# A nanobody against a helix-turn-helix protein

Near the end of a helix in this target sits a lysine, with a charged tip on a long hydrocarbon stem that other side chains can lean against. The target is a DNA-binding helix-turn-helix protein from Sphingobacteriaceae, and the binder was a nanobody of 119 residues. All structures and binding outcomes here were computed, not measured.

Target sequence: MSSVDLNYKVKINHKYSYPHKFNIPNLKYEIYFITWQVIMSQFRYVKHIRNDDIIKALGQRVRDLRSERKLTMEKLAELSGIDYRQLSYIELGQTDPGLSTLHAIAKGLDITLSFLMDSESLR

Starting nanobody: QVQLVESGGGLVQAGGTLKLSCAASGSISSFSRMAWYRQAPGKQRELVASIRSTDYTDYADSVKGRFTISKDNAENTLYLRMNSLKPEDTAVYYCKATWLGISTRDDYWGQGTQVTVSS

Here is the predicted structure of the unmutated complex.
């Protein structure tokens, strides 16, 4: 049996599975194909959450803190241990950085991650 | 909690060299910054040199070119090599380590080691 529970990958990208077929041996291929298509369409509908306003506000926050410390982007990238282009894209609001990257930037600025996020524009 | 213990201080003539060590009771690779400070009698404690987890170093103007900060993550030890020592370098030298978490900043200090530079 199987841990093939119903939607054994339900947790996934919102897709389907469930083999419900207990008594359809004969046809079977068409039914499984349709079920598979339904399952795959749910998996294909992946919610990608992106908010450009917060991404831009975060970038501006990083730029403001860096400018306050009179650091160039090159210097902050060096202090943070990240790629200069990655930092540039973040400050310009062109990329949504991951938490580890934000923490590295905070360390480069000599602040906590909590302090980096504590801005009116990020609420 | 991390303990820091400095060693390597002593009396040396001007122009001489000393190497200070700061042994940490835990891993130093997790600190965002480690530094040496010094305090001469009657003066405020001042930053001498610092090193980041990224190996970026910074120095006070009065010691640039003469002092070198370094660290050894495998030995959990911070170093300060002091060349061309001057009487003005006479002070108690302290090791500092800073840990930056998500919301908390922890600073740890050693007890200090005396450096005396005689004319």
């Amino acid at each position: 049996m199987s841990s093939v529970d119903l939607n054994y990958k339900v947790k996934i990208n919102h897709k389907y599975s469930y083999p419900h077929k207990f008594n359809i041996p004969n046809l079977k291929y068409e039914i499984y194909f349709i079920t598979w298509q339904v399952i795959m369409s749910q998996f294909r509908y992946v919610k990608h959450i992106r908010n450009d306003d917060i991404i831009k506000a975060l970038g501006q926050r990083v730029r403001d803190l860096r400018s306050e410390r009179k650091l160039t982007m090159e210097k902050l990238a060096e202090l943070s241990g990240i790629d200069y282009r990655q930092l540039s894209y973040i400050e310009l609001g062109q990329t949504d950085p991951g938490l580890s990257t934000l923490h590295a930037i905070a360390k480069g600025l000599d602040i906590t991650l909590s302090f980096l996020m504590d801005s009116e524009s990020l609420r | 909690q991390v303990q820091l213990v400095e060693s390597g201080g002593g009396l040396v003539q001007a122009g001489g060299t000393l190497k200070l060590s700061c042994a940490a009771s835990g891993s130093i690779s997790s600190f965002s910054r480690m530094a040496w400070y010094r305090q001469a009698p009657g003066k405020q404690r001042e930053l001498v040199a610092s090193i980041r987890s990224t190996d970026y170093t910074d120095y006070a103007d009065s010691v640039k070119g003469r002092f070198t900060i370094s660290k050894d993550n495998a030995e959990n030890t911070l170093y300060l090599r002091m060349n061309s020592l001057k009487p003005e370098d006479t002070a108690v030298y302290y090791c500092k380590a800073t840990w930056l978490g998500i919301s908390t900043r922890d600073d740890y200090w050693g007890q200090g080691t005396q450096v005396t530079v005689s004319s």

Nanobody residues are numbered sequentially, not by an antibody scheme. The lysine, the target's Lys107, lay between a helical patch around Leu79 and a stretch running from Asp110 to Ser114. In the starting model, the nanobody's CDR2 loop covered the patch, CDR3 followed the stretch, and CDR1 reached the lysine. Each variant was made from, and compared with, the best design so far, called the reference.

## CDR1 and CDR3, from Lys107 to Ser114

The first mutation, S32I, replaced a CDR1 serine that rested against the target's Lys107. Predicted binding deteriorated, and the variant had no reliable pose. Isoleucine might seem a natural partner for a lysine stem, but its branched side chain may have needed more room than was available.

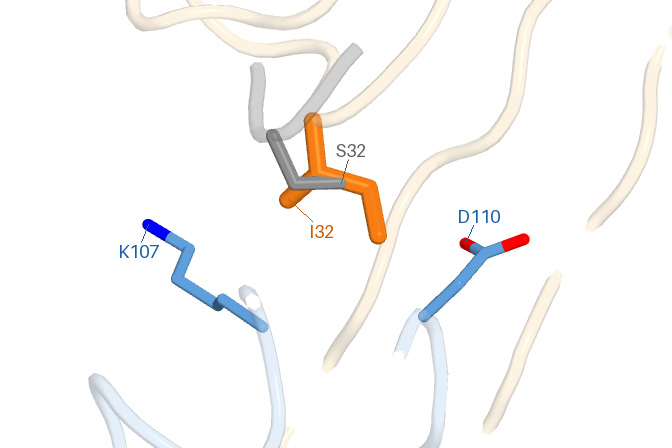
S32I beside the target's Lys107 and Asp110, with the old side chain in gray, the new one in orange and target residues in blue. Dashes in these pictures mark polar contacts in a single prediction; only those that persist from model to model count as bonds in the text.

I102H changed a CDR3 isoleucine that packed against the target's Leu113 and made backbone-to-backbone hydrogen bonds with Leu113 and Ser114. The prediction was looser binding. The complex could not be modelled with confidence, perhaps because histidine's broad polar ring fitted poorly where the backbones met.

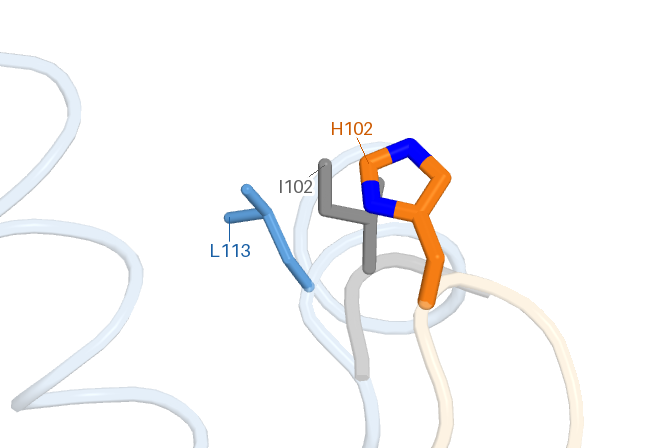
I102H with the target's Leu113.

L100Q altered a CDR3 leucine that lay against the target's Lys107, Asp110 and Ile111, with its backbone hydrogen-bonded to His103. Modelled binding appeared diminished, and no convincing arrangement emerged. Glutamine is about as large as leucine, so the likely problem was a polar amide in a spot suited to hydrocarbon.

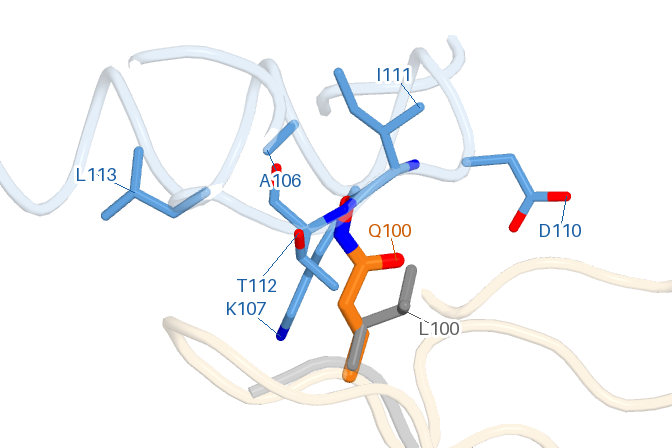
L100Q among the target's Ala106, Lys107, Asp110, Ile111, Thr112 and Leu113.

T104M swapped a CDR3 threonine that only grazed the target's Thr112. It was expected to leave binding intact. Methionine also just brushed Thr112, its extra length apparently finding nothing to grip, and the reference stayed as it was.

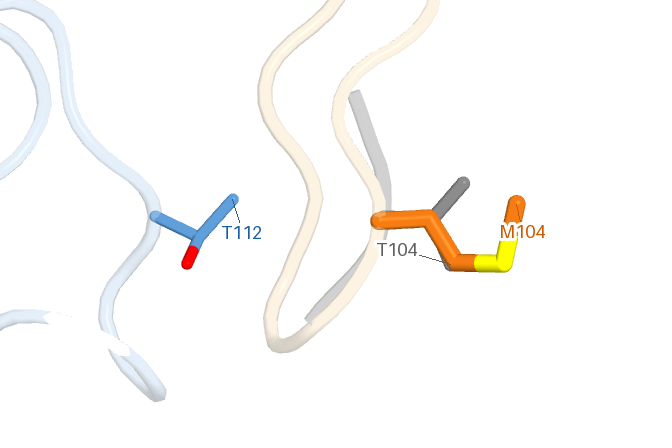
T104M near the target's Thr112.

S32F returned to the CDR1 serine resting on the target's Lys107. Computed binding declined, with no dependable placement of the nanobody. Both isoleucine and phenylalanine had now fared worse than serine, suggesting that this position needed something small or polar.

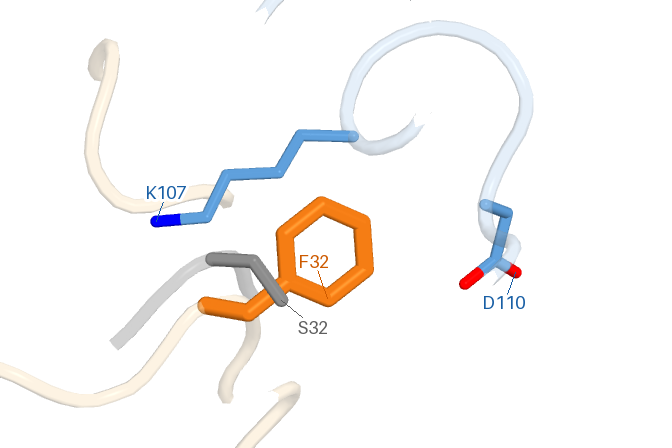
S32F beside the target's Lys107 and Asp110.

G101S added a side chain to a CDR3 glycine whose backbone hydrogen-bonded to the target's His103. The model pointed to looser binding and left the pose uncertain. Glycine can adopt backbone angles that other residues find costly, and the loop may have relied on that freedom.

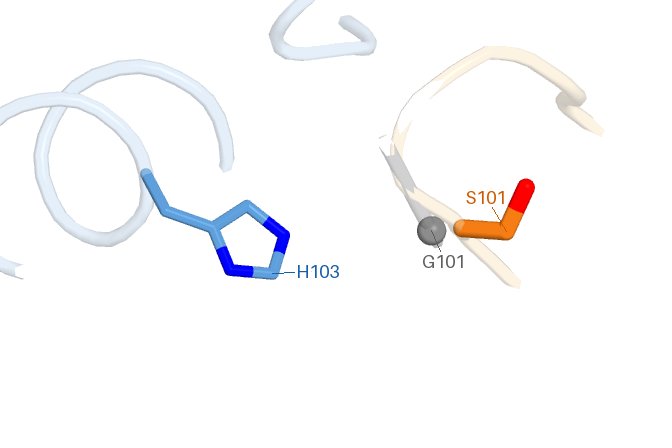
G101S with the target's His103.

## CDR2 and CDR3 on either side of Lys107

S53F replaced a CDR2 serine that had no consistent contact with the target. With this mutation, predicted binding appeared enhanced. The phenylalanine settled against the target's Ser80, Ala104 and Lys107, probably covering nonpolar surface that serine was too short to reach. This variant became the reference.

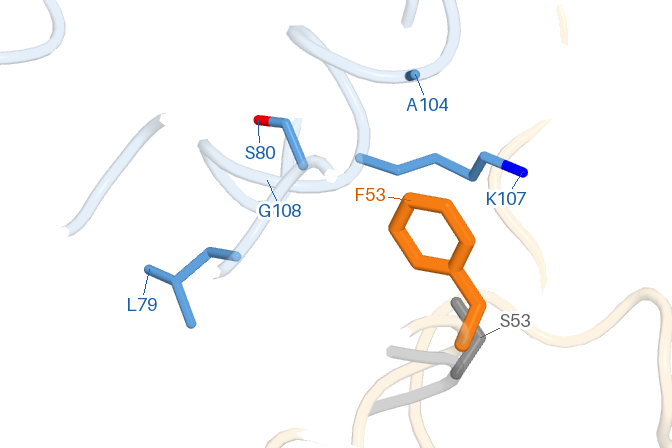
S53F among the target's Leu79, Ser80, Ala104, Lys107 and Gly108.

S103D put a negative charge in place of a CDR3 serine that skimmed the target's Thr112 and Ser114. It was predicted to leave binding much as it was. Aspartate made the same glancing contacts, as might be expected at an exposed edge, and was not kept.

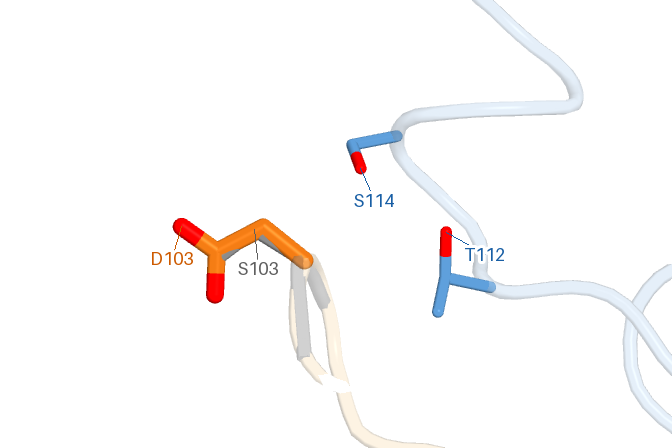
S103D near the target's Thr112 and Ser114.

G101Y revisited the CDR3 glycine, which in this reference only brushed the target's His103, Thr112 and Leu113. Modelled binding deteriorated. Tyrosine touched those residues just as lightly, although the nanobody's Arg33 gained a salt bridge to the target's Asp110. These contacts did not explain the decline, but the results for both serine and tyrosine fitted a loop that needed glycine's flexibility.

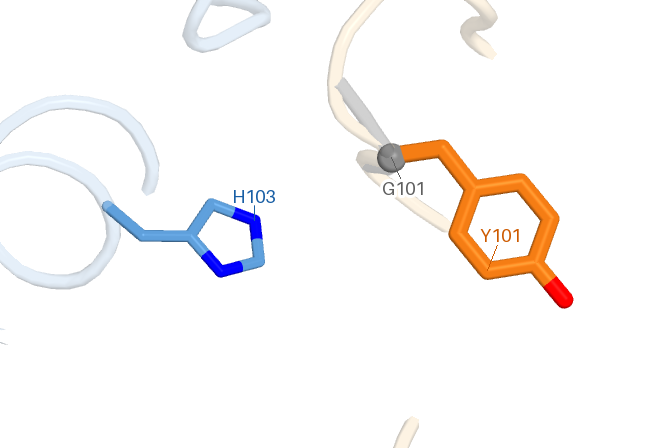
G101Y with the target's His103.

## CDR2 along the Leu79 helix

Y56A trimmed a CDR2 tyrosine that hydrogen-bonded to the target's Lys75 and packed against Lys75, Glu78 and Leu79. The prediction was tighter binding, and the mutation joined S53F in the reference.

Alanine still touched Glu78 and Leu79. The nanobody's Thr54 gained a hydrogen bond to the backbone of Glu78, its Thr57 backbone bonded to Lys75, and its Arg33 formed a salt bridge with Asp110. Its Arg52 lost a hydrogen bond to the backbone of Lys107. Removing the ring may have let the loop sit more snugly against the helix.

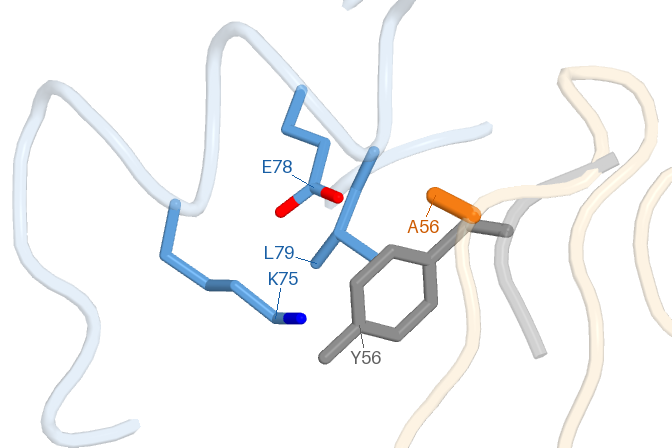
Y56A beside the target's Lys75, Glu78 and Leu79.

R52S shortened a CDR2 arginine that lay against the target's Leu79 and hydrogen-bonded to the backbone of Gly108. Computed binding appeared greatly diminished, and no trustworthy pose was found. Serine was probably too small to span these two parts of the site, leaving a gap.

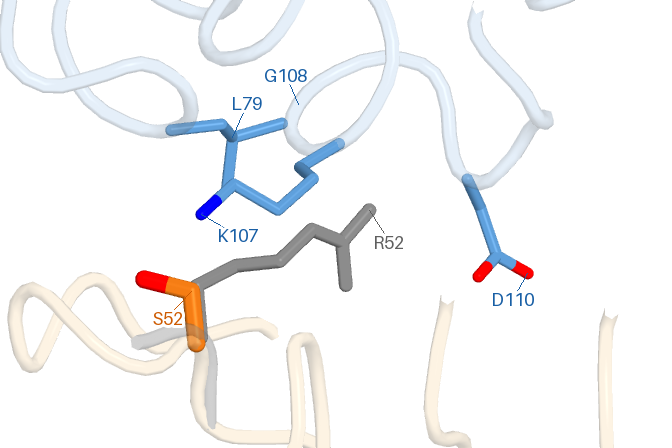
R52S, laid onto the reference's pose, with the target's Leu79, Lys107, Gly108 and Asp110.

A56P changed the CDR2 alanine that touched the target's Glu78 and Leu79. It was predicted to lower binding sharply. Proline kept those contacts, and the nanobody's Arg52 regained its bond to the Lys107 backbone. However, its Phe53 and Thr54 no longer packed against Ser80, and its Thr57 lost the bond to Lys75. Proline's rigid backbone probably reshaped the loop, so small size alone seemed insufficient here.

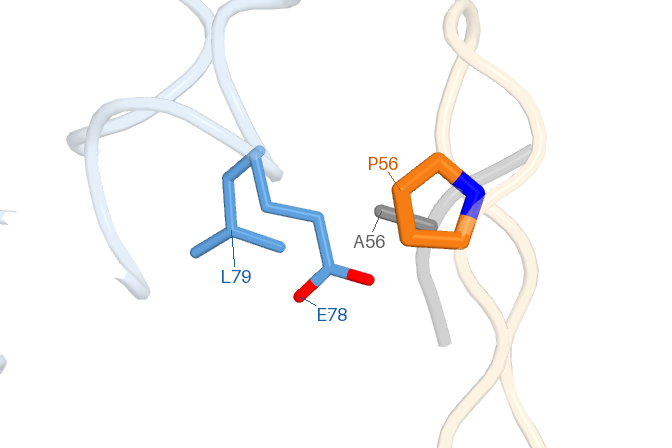
A56P beside the target's Glu78 and Leu79.

## The CDR3 edge near Ser114

S103I put a hydrophobic side chain in place of the CDR3 serine skimming the target's Thr112 and Ser114. Predicted binding remained comparable. Isoleucine did pack against Ser114, but covering a small polar residue apparently offered little, and the reference was unchanged.

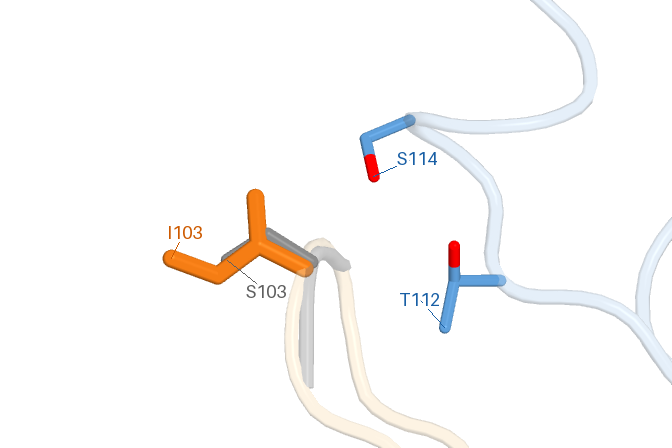
S103I near the target's Thr112 and Ser114.

S103D was then tried on this newer reference, where the serine still made only light contact with the target's Thr112 and Ser114. The model showed steady binding. Aspartate again stayed on the margin and was not adopted. Polar, charged and hydrophobic residues all seemed interchangeable here.

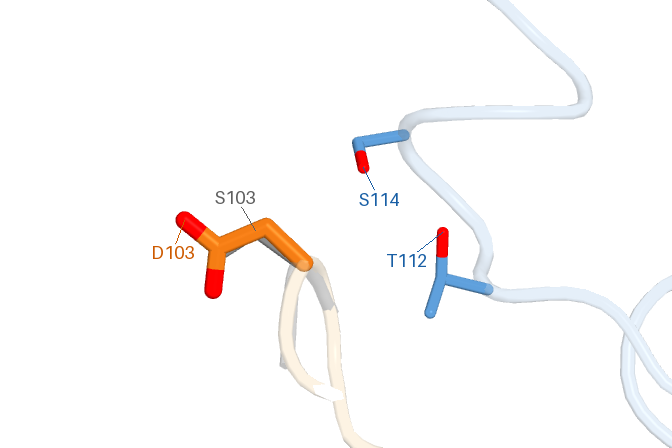
S103D with the target's Thr112 and Ser114.

## Across the site, from Leu79 to Leu113

R52F exchanged the CDR2 arginine that packed against the target's Leu79 and bonded to the Gly108 backbone. Modelled binding appeared enhanced, and this variant became the reference.

Phenylalanine rested on both Leu79 and Gly108. The nanobody's Arg33 gained packing against Asp110 and its Thr54 against Leu79, while its Asp58 traded a salt bridge with Lys75 for packing. Together with the serine result, this suggested that position 52 needed bulk more than charge or a hydrogen bond. Losing the positive charge near Lys107 may also have helped.

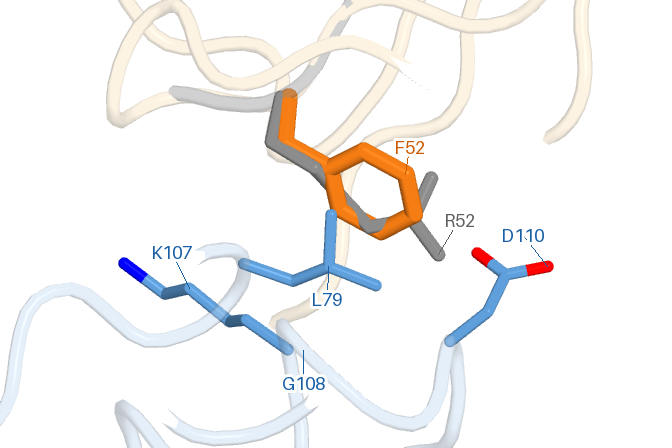
R52F with the target's Leu79, Lys107, Gly108 and Asp110.

I102T replaced the CDR3 isoleucine whose backbone paired with the target's Leu113 and Ser114. It was expected to leave binding intact, and the reference stood. Threonine preserved the pairing, though the nanobody's Thr54 lost its bond to the Glu78 backbone. Unlike histidine, threonine shares isoleucine's branching next to the backbone, so shape may have mattered more than hydrophobicity.

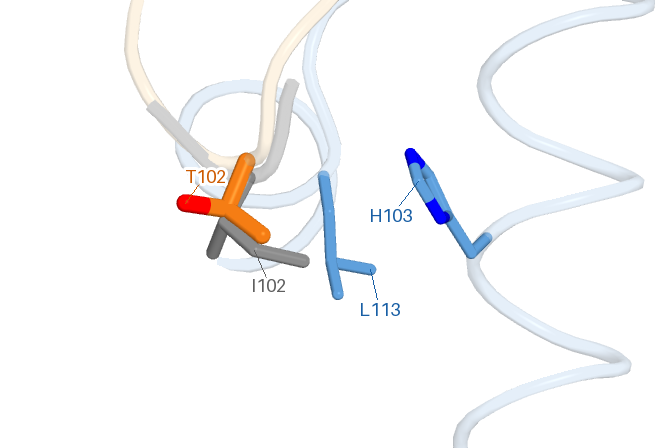
I102T with the target's His103 and Leu113.

F53R changed the CDR2 phenylalanine seated against the target's Ser80, Ala104 and Lys107. Predicted binding deteriorated severely, and the variant had no well-defined pose. Arginine would have put a positive charge beside Lys107 while giving up the ring's nonpolar contact, which could explain a result so much poorer than phenylalanine's.

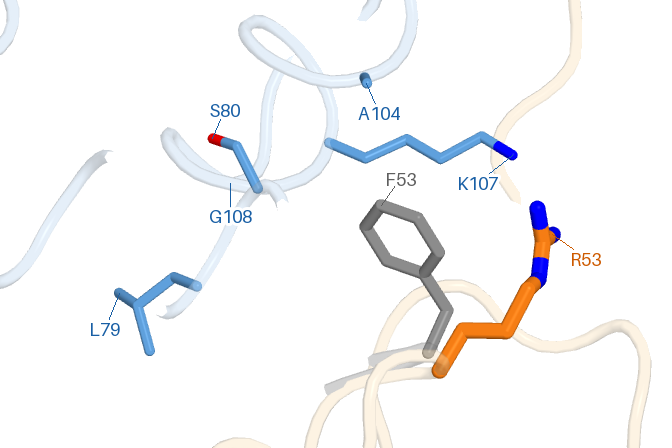
F53R, laid onto the reference's pose, with the target's Leu79, Ser80, Ala104, Lys107 and Gly108.

## What the target wants

The best design carried R52F, S53F and Y56A, all in CDR2. Its predicted binding was far better than the starting nanobody's, and its interface was modelled with confidence.

Final nanobody: QVQLVESGGGLVQAGGTLKLSCAASGSISSFSRMAWYRQAPGKQRELVASIFFTDATDYADSVKGRFTISKDNAENTLYLRMNSLKPEDTAVYYCKATWLGISTRDDYWGQGTQVTVSS

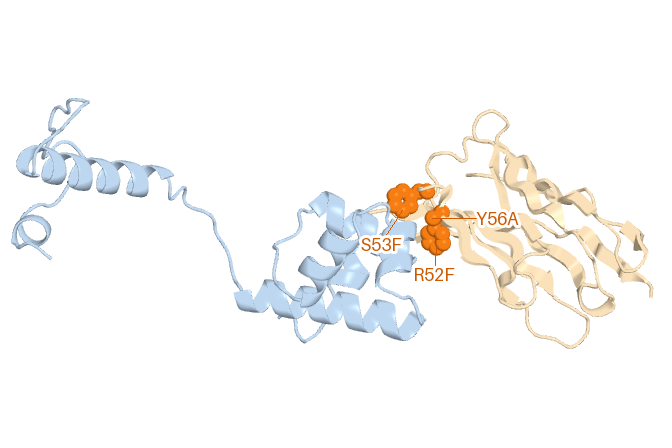
The final complex, with the target in pale blue, the nanobody in pale orange and the side chains that differ from the start as orange spheres.

The predictions favored large nonpolar rings at nanobody positions 52 and 53, covering the target's Leu79, Ser80, Ala104, Lys107 and Gly108. They favored alanine at 56, with the neighboring Thr54 and Thr57 hydrogen-bonding to the Leu79 helix. In CDR3 they favored hydrophobic leucine at 100, glycine at 101, and a compact branched residue at 102, where the backbone paired with the target's Leu113 and Ser114. The nanobody's Arg33 and Arg105 formed salt bridges with the target's Asp110, though neither was tested by mutation. Positions 103 and 104 tolerated the changes tried without benefiting from them.

The predictions argued against bulky hydrophobic residues at 32, a tiny side chain at 52, positive charge at 53, proline at 56, a polar amide at 100, replacing the glycine at 101, and histidine at 102.